# An antibody Fv against 2-iminobutanoate/2-iminopropanoate deaminase

The starting design is an antibody Fv that straddles a helix of the target, 2-iminobutanoate/2-iminopropanoate deaminase, and reaches the loops on either side.

Target sequence: MTQTKIAIATKEAPAAIGPYSQAIRVGDTLFASGQIGLDPATGTLVAGGIAEQTTRVFENIKAVLAQAGLDLVHVVKTTVFLRSMSDFAAVNEIYAKYLAPTGVIPPARSTIAVAGLPKDALVEIEVIAKEA

Starting design: VH: EVQLQESGPSLVKPSQTLSLTCSVTGDSVSRRRWSWIRKFPGNKLEYMGYILSSGRTHYHPSLKSRISITRDTSKNQHYLQLSSVTTEDTATYYCANHLGEYWGEGTLVTVSA VL: DIVLTQSPATLSVTPGDSVSLSCRASQSVVFNLHWYQQKSHESPRLLIKYAKVLNSGIPSRFSGSGSGTDFTLSINSVETEDFGMYFCQQNYSTPWTFGGGTKLEIK

Predicted starting complex, target first:
């Protein structure tokens, strides 16, 4: 089956500043680039630490999803990249509020620590979403 | 086949609330983004706002204080309310999905004393 | 707000002609530019989404091109049912905006 690859873009999430798209839609499935805690207006990391960056990451993800007509309930897979596993509990607490509220089946997840993230971010999260 | 139909009053007095219903058949109102667009005299189109399947809404900034978009999943309908209308709100109002793959037939609403 | 400027305002053609309609954005909208047709007494009809993607059920004589700020809707061999208004719309930046339209009319 041949399906058109559609680039999804919104100014309400940090602009793509390299050779990638904020997300790609193929049929009913959305493949979103990983998000770090950048302010979409300034392109710089939000002030604060892991909690502030994680919250901004999810707000950026929501903006990309909304552009495609989707929301967090449509997320089926996440990959969480951490600068340090010592931040896992803090990230997980915020993650649960966004992706595992009461009555929602949470997505499949991988979580790993990495040697580094763009702009020295503390967290990056990528998602795959599917229209119901 | 997905079909959308607007209903509501064709005449509203200034300062009142304009209330419109979009009835959806052939799809579930809970599954998609549903939008309201209006066309002013002179062929000027304005995207008013939308409601996502999650229930989250997004509104044109100039309308944010006066607009409400809601839905009733049991009736398979979504709704527009626009408060404190003036004659400048006279337009044909359309409901549509997502990018407008489907549009309602449109309903002319005149705001006049 | 991103302003979309459509030109020409009116385009008079004979059926069988090929035409191009222009939409210029005041800032880049990447590929988030969509084209609609509206005939008298009808609802708008989505023709092209994301600058280039033909909507389901739209004849292949319609096509779209461009990115960033400059976009074109092309109609190869205009048919009599193609006369009417054409609007571009961007959904990259809120508020989402429409162009002022191009009227395609019979010469």
């Amino acid at each position: 089956m041949t399906q058109t690859k559609i680039a999804i873009a919104t100014k309400e999430a940090p602009a793509a500043i390299g050779p990638y798209s904020q997300a790609i839609r193929v049929g009913d499935t959305l493949f979103a680039s990983g998000q770090i805690g950048l302010d979409p207006a300034t392109g710089t990391l939000v002030a604060g630490g892991i909690a502030e960056q994680t919250t901004r990451v999810f707000e950026n993800i929501k903006a990309v999803l909304a552009q495609a007509g989707l929301d967090l309930v449509h997320v089926v897979k996440t990959t969480v990249f951490l600068r340090s596993m010592s931040d896992f509990a803090a990230v997980n607490e915020i993650y649960a509020k966004y992706l595992a509220p009461t009555g929602v089946i949470p997505p499949a997840r991988s979580t790993i620590a990495v040697a580094g993230l763009p702009k020295d971010a503390l967290v990056e999260i990528e998602v795959i979403a599917k229209e119901a | 086949e997905v079909q959308l139909q607007e209903s509501g009053p064709s005449l509203v007095k200034p300062s009142q609330t304009l209330s419109l219903t979009c009835s959806v058949t052939g799809d579930s109102v809970s599954r998609r983004r549903w939008s309201w667009i209006r066309k002013f005299p002179g062929n000027k189109l304005e995207y008013m706002g939308y409601i996502l399947s999650s229930g989250r809404t997004h509104y044109h900034p100039s309308l944010k204080s006066r607009i409400s978009i809601t839905r009733d999943t049991s009736k398979n309908q979504h709704y527009l309310q626009l408060s404190s209308v003036t004659t400048e709100d006279t337009a044909t109002y359309y409901c549509a999905n997502h990018l407008g793959e489907y549009w309602g037939e449109g309903t002319l609403v005149t705001v006049s004393a | 707000d991103i302003v979309l400027t459509q030109s020409p305002a009116t385009l008079s053609v004979t059926p069988g002609d090929s035409v191009s309609l222009s939409c210029r954005a005041s800032q880049s909208v990447v590929f988030n530019l969509h084209w609609y047709q509206q005939k008298s007494h009808e609802s708008p009809r989505l023709l092209i989404k994301y600058a280039k993607v033909l909507n389901s059920g739209i004849p292949s004589r319609f096509s779209g091109s461009g990115s960033g700020t400059d976009f074109t809707l092309s109609i190869n061999s205009v048919e009599t049912e193609d006369f009417g208004m054409y609007f571009c719309q961007q959904n990259y930046s809120t508020p989402w905006t429409f162009g002022g339209g191009t009227k395609l009319e019979i010469k």

Residues are numbered sequentially along each chain, not by an antibody scheme. The heavy chain covers the end of the target helix at A66 and the turn through G69 and D71, and extends to H74 and the C-terminal E131 and A132. The light chain follows the target's strand and loop from I6 to E12 and also hydrogen-bonds to target Q67.

All structures and binding changes here are computational predictions, and none has been confirmed by measurement. Each trial is built on the best design so far and compared with it.

## Light-chain CDR3 and the CDR1 loops

Following light-chain Y92->E + W96->H, the complex is predicted to be much less stable. Y92 lies along target A9, T10 and K11, with a backbone-to-backbone hydrogen bond to K11, while W96 only grazes target Q67. The variant has no reliable pose. Glutamate could in principle pair with the lysine, but it gives up a broad aromatic surface. Either change could be responsible.

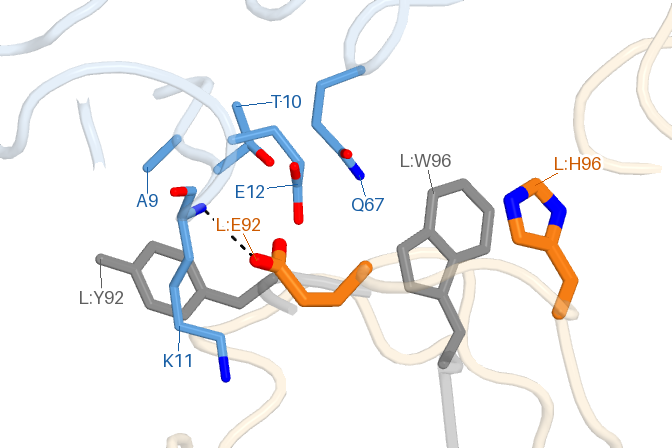
Light-chain Y92->E + W96->H near target A9 to E12 and Q67, with old side chains in gray, new ones in orange and target residues in blue. Only one of the repeated predictions is pictured each time, with dashes for its possible hydrogen bonds; the description keeps to bonds found in a majority of the models.

Heavy-chain R31->A + S54->D is expected to make a far worse binder. R31 hydrogen-bonds to the backbone of target A132, and S54 hydrogen-bonds to and rests against target D71. Alanine cannot make the first bond, and aspartate would bring a negative charge up to D71. Both are plausible costs, but the model cannot place this variant with confidence.

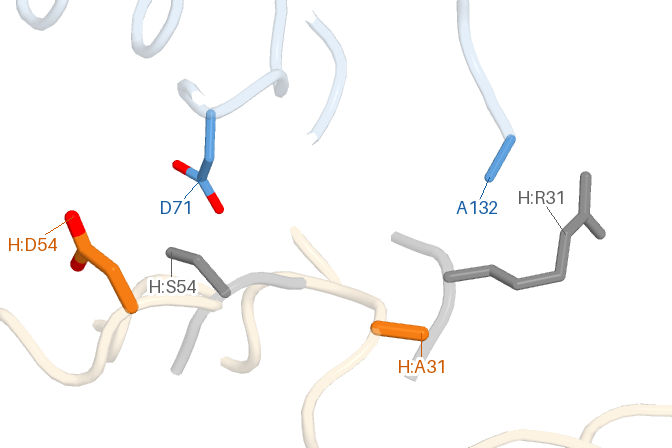
Heavy-chain S54->D + R31->A with target D71 and A132.

Heavy-chain R31->W alone gives a large predicted loss of affinity. No dependable binding mode remains to show what replaces the bond to target A132. Tryptophan has bulk, but it lacks the flexibility and positive charge that probably suit the target's acidic C-terminus.

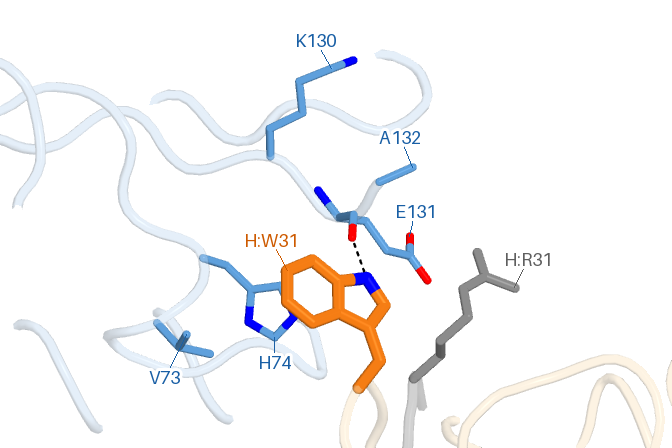
Heavy-chain R31->W among target V73, H74 and K130 to A132.

After light-chain N32->M, the modelled complex is far less stable, and its pose is uncertain. N32 both touches target A9 and hydrogen-bonds to its backbone. Methionine is longer and has no side-chain donor, so it may leave that backbone without a partner.

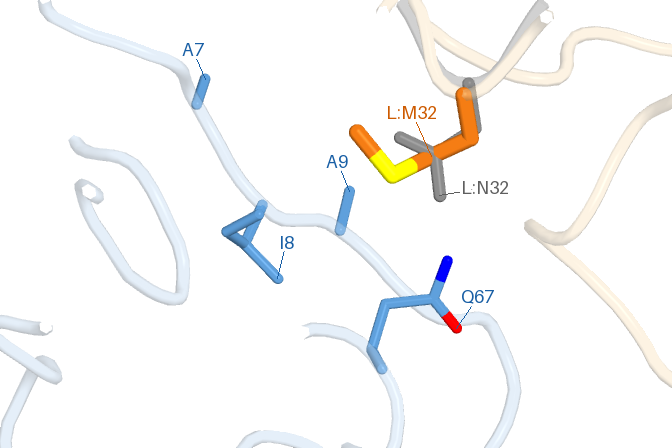
Light-chain N32->M beside target A7, I8, A9 and Q67.

With heavy-chain R31->F, the prediction is a much weaker binder. Phenylalanine cannot reproduce the hydrogen bond to target A132, and again no convincing pose emerges. Two aromatic replacements now suggest that, in the starting design, size is no substitute for arginine's chemistry here.

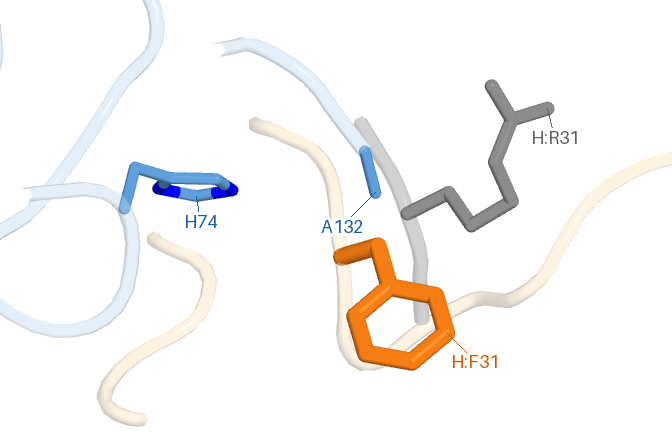
Heavy-chain R31->F near target H74 and A132.

## The target helix and the strand beside it

The variant heavy-chain L52->I + light-chain N91->T shows a steep drop in predicted affinity. L52 sits on target A66 and G69, and N91 hydrogen-bonds to target Q67 through both backbone and side chain. Both new residues branch at the beta carbon, which could disturb a close fit. With no trustworthy pose, that remains a guess.

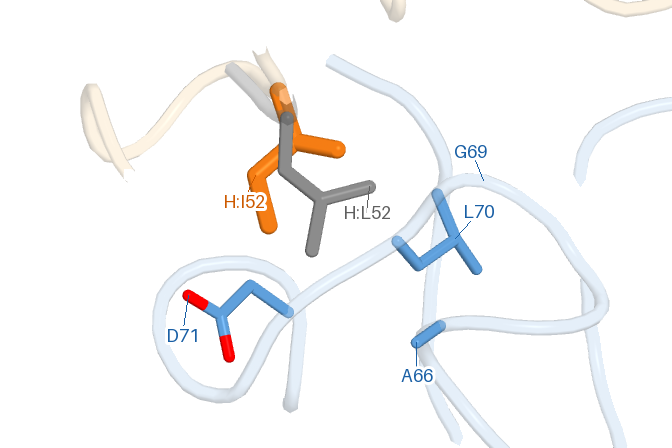
Heavy-chain L52->I with target A66, G69, L70 and D71.

Following heavy-chain R56->M + light-chain N32->H, computed stability falls sharply. R56 forms a salt bridge with target D71 and lies against target K62 despite their like charges. Methionine would remove that repulsion but also the salt bridge, while histidine may not match asparagine's geometry at the target A9 backbone. The variant cannot be reliably positioned, and the two effects cannot be separated.

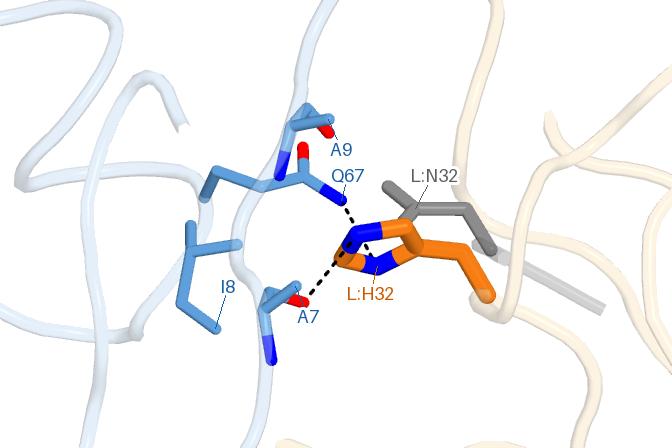
Light-chain N32->H beside target A7, I8, A9 and Q67.

Heavy-chain R33->K is predicted to make a worse binder. Lysine keeps the hydrogen bond to the backbone of target A66 but loses arginine's packing against target G69. Since the charge is unchanged, the flat guanidinium group probably matters: it can lie over a glycine while donating to exposed carbonyls at the helix end.

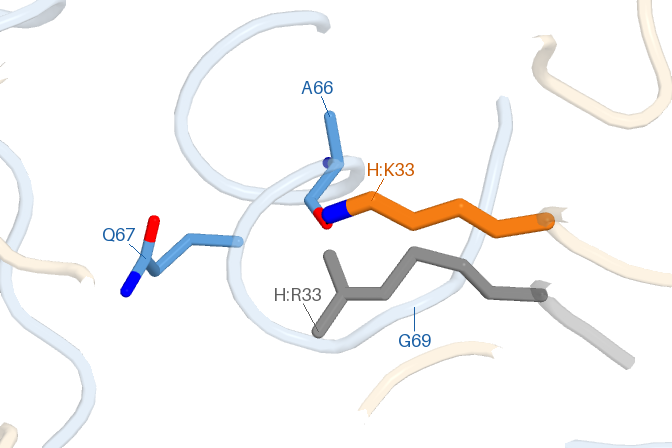
Heavy-chain R33->K with target A66, Q67 and G69.

Heavy-chain R56->M + light-chain Y50->H brings a large predicted affinity loss, with no well-defined pose. The salt bridge to target D71 is again impossible, and the tyrosine covering target I6 and I8 becomes a smaller, more polar ring. R56->M is never tested alone, so it is only a suspect.

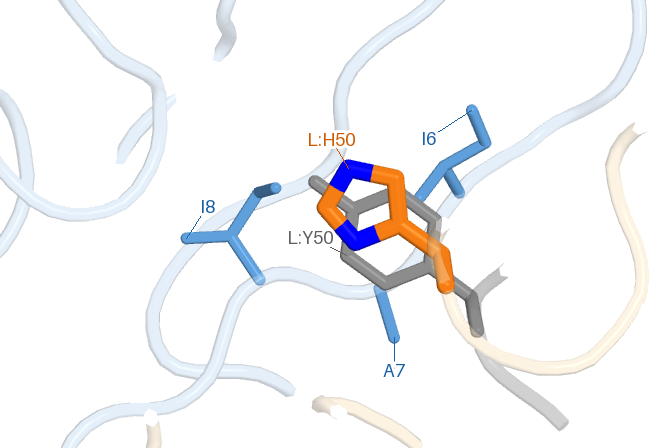
Light-chain Y50->H next to target I6, A7 and I8.

## Target K11, E12 and H74

With light-chain S93->D + T94->F, the complex is expected to be less stable. D93 keeps serine's contact with target K11 and adds a salt bridge to it, but also comes close to the like-charged target E12. F94 loses threonine's hydrogen bond to E12 and finds no steady partner. Elsewhere, heavy-chain L52 loses its packing on target G69, and light-chain N32 its packing on target A9.

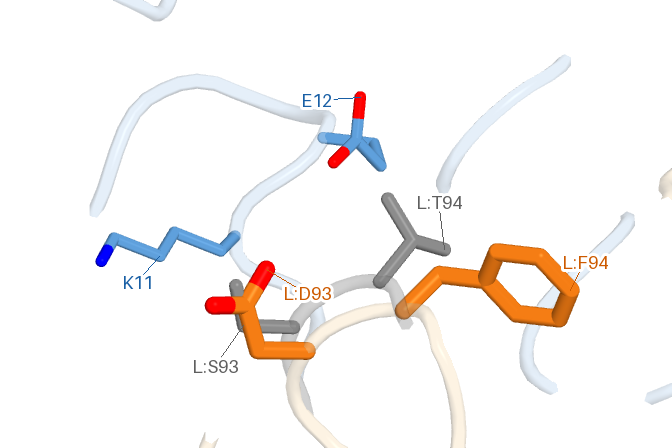
Light-chain S93->D + T94->F with target K11 and E12.

Heavy-chain S53->K yields a weaker predicted binder. The serine's hydrogen bond to target H74 gives way to a lysine salt bridge with target E131. Heavy-chain R33 gains a bond to the target Q67 backbone, but heavy-chain R32 loses its own bridge to E131, R31 its bond to target A132, and R56 its packing on target K62. The lysine seems to displace an existing charge pair.

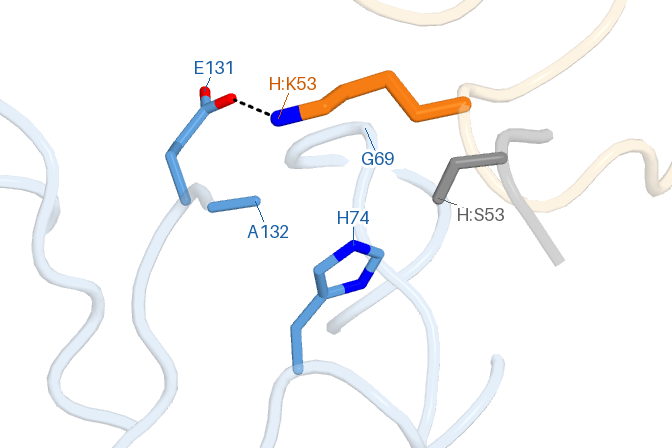
Heavy-chain S53->K among target G69, H74, E131 and A132.

The variant heavy-chain S53->A + G100->R gains predicted affinity and becomes the best design so far. A53 gives up the hydrogen bond and merely brushes target G69 and H74, while position 100 has no steady target contact before or after. Light-chain F31 gains packing on target A9, and T94 a backbone hydrogen bond to target E12. Packing is lost between heavy-chain H98 and target A68, light-chain V30 and target A9, and light-chain Y50 and target I8. These shifts do not clearly explain the gain, but the bond to H74 appears dispensable.

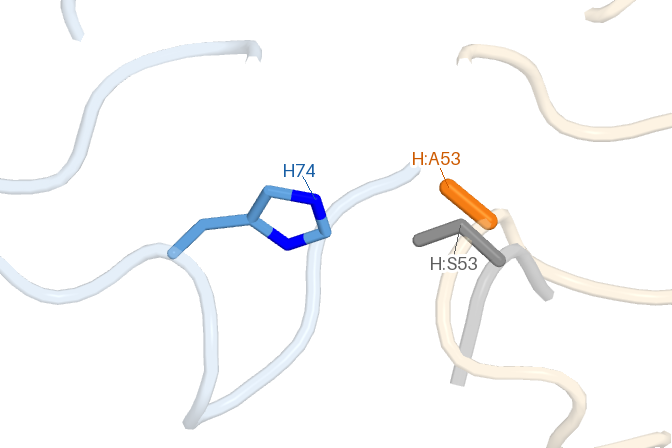
Heavy-chain S53->A beside target H74.

## Target Q67 and the CDR3 loops

Following light-chain F31->Q + N91->D, the complex is predicted to be more stable, and both changes are carried forward. Q31 loses phenylalanine's packing on target A7 and A9. D91 keeps the backbone hydrogen bond to target Q67 that N91 makes in the best design so far, and heavy-chain L52 picks up contact with target D71. Aspartate is a reasonable acceptor for a glutamine amide, but no such side-chain bond appears here, and neither change can take sole credit.

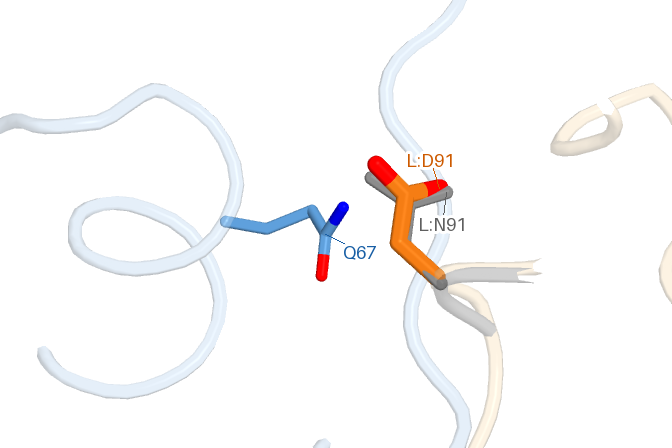
Light-chain N91->D with target Q67.

Light-chain S93->D on its own is expected to bind worse. Aspartate again keeps the packing on target K11, adds a salt bridge to it and sits near target E12. Heavy-chain R31 also recovers its bond to target A132, which had dropped out along the way. Repulsion from E12 and the cost of desolvating a carboxylate may outweigh these additions.

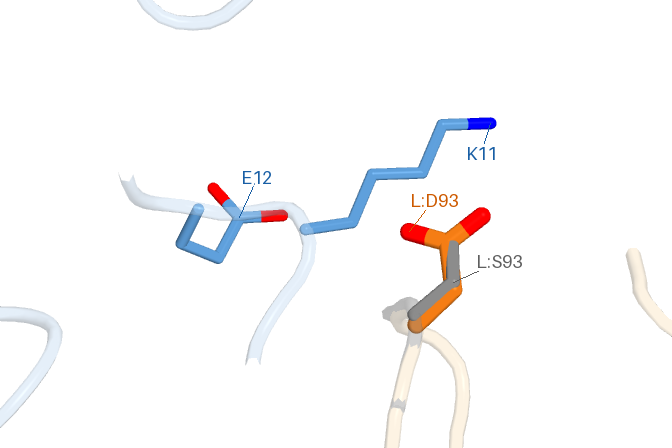
Light-chain S93->D with target K11 and E12.

Heavy-chain R33->F + light-chain T94->E gives a large loss in computed affinity. R33 by now hydrogen-bonds to the backbones of target A66 and Q67. Phenylalanine lies against target A66, G69, L70 and D71 but makes neither bond. E94 keeps the backbone bond and packing with target E12, yet trades threonine's side-chain hydrogen bond for a like-charge approach.

The surroundings shift too. Heavy-chain L52 loses its packing on target G69 and D71, and S54 exchanges packing on D71 for a backbone bond. Heavy-chain R56 gains a bridge to target E59, and light-chain Y50 regains target I8. These new contacts apparently cannot make up for poorer polar matches at the two changed sites.

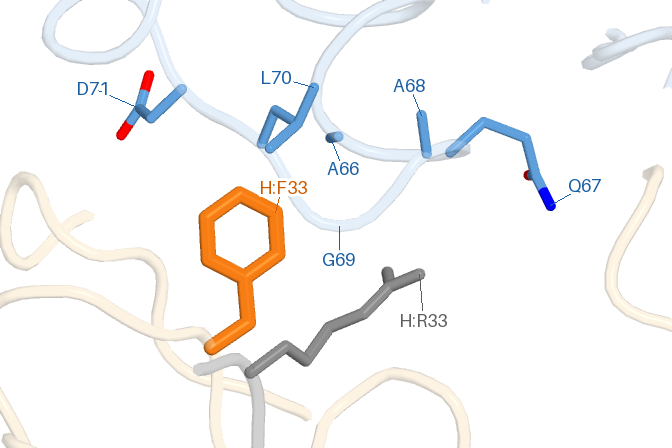
Heavy-chain R33->F against target A66 through D71.

After heavy-chain L52->I + light-chain D91->N, the modelled complex is much less stable. I52 touches the same target A66, G69 and D71 as leucine, and N91 keeps the backbone bond to target Q67, so the contacts do not explain the drop. Both trials containing L52->I fare badly, but both also alter light-chain position 91.

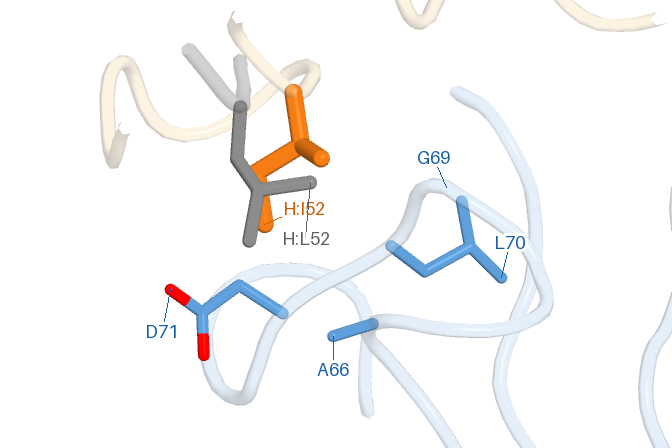
Heavy-chain L52->I with target A66, G69, L70 and D71.

Heavy-chain E101->D is predicted to make a better binder and is kept. Neither residue has a steady contact with the target. However, light-chain D91 gains a side-chain hydrogen bond to target Q67, while heavy-chain L52 loses its packing on target D71. The effect is presumably indirect, perhaps through the shorter side chain adjusting how heavy-chain CDR3 sits against the light chain.

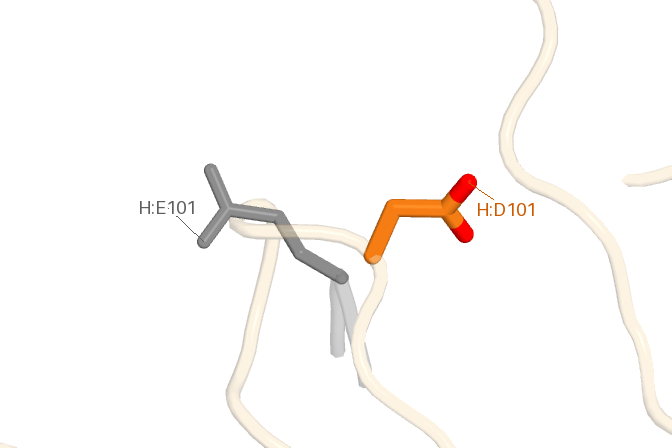
Heavy-chain E101->D, with no target residue close enough to be drawn.

## The interface as a whole

The best design overall carries heavy-chain S53->A + G100->R + E101->D and light-chain F31->Q + N91->D. It is predicted to bind far better than the start, with a confidently modelled interface.

Final design: VH: EVQLQESGPSLVKPSQTLSLTCSVTGDSVSRRRWSWIRKFPGNKLEYMGYILASGRTHYHPSLKSRISITRDTSKNQHYLQLSSVTTEDTATYYCANHLRDYWGEGTLVTVSA VL: DIVLTQSPATLSVTPGDSVSLSCRASQSVVQNLHWYQQKSHESPRLLIKYAKVLNSGIPSRFSGSGSGTDFTLSINSVETEDFGMYFCQQDYSTPWTFGGGTKLEIK

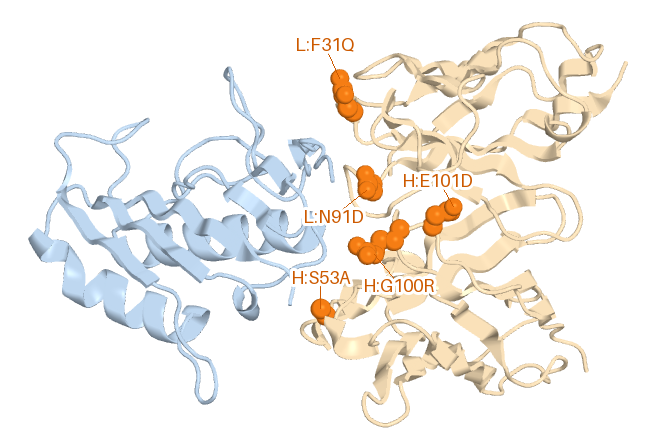
The whole final complex, with the target in pale blue, the binder in pale orange and side chains that differ from the start as orange spheres.

At the target's helix end, the predictions favor arginine at heavy-chain 33, bonding to the A66 and Q67 backbones and covering G69, with leucine beside it at heavy-chain 52. Target D71 is held by a small hydroxyl at heavy-chain 54 and an arginine at 56, and target E131 by heavy-chain R32. Alanine is accommodated at heavy-chain 53, where lysine seems to compete with R32. Heavy-chain R31 is best left alone, although its bond to target A132 is absent from the final model.

On the light-chain side, the favored design pairs D91 with target Q67, N32 with the target A9 backbone and Q27 with target K11. Aromatic rings at Y50 and Y92 cover target I6 and A9 to K11, respectively. Small, neutral hydroxyl residues at light-chain 93 and 94 suit the adjacent, opposite charges of target K11 and E12.

The predictions argue against acidic residues next to target E12 and, less certainly, D71, and against swapping side chains that bond to the target backbone for hydrophobic bulk. A new salt bridge needs weighing against the charges around it and the pairs it displaces. Positions just outside the contact surface, such as heavy-chain 101, are also worth exploring.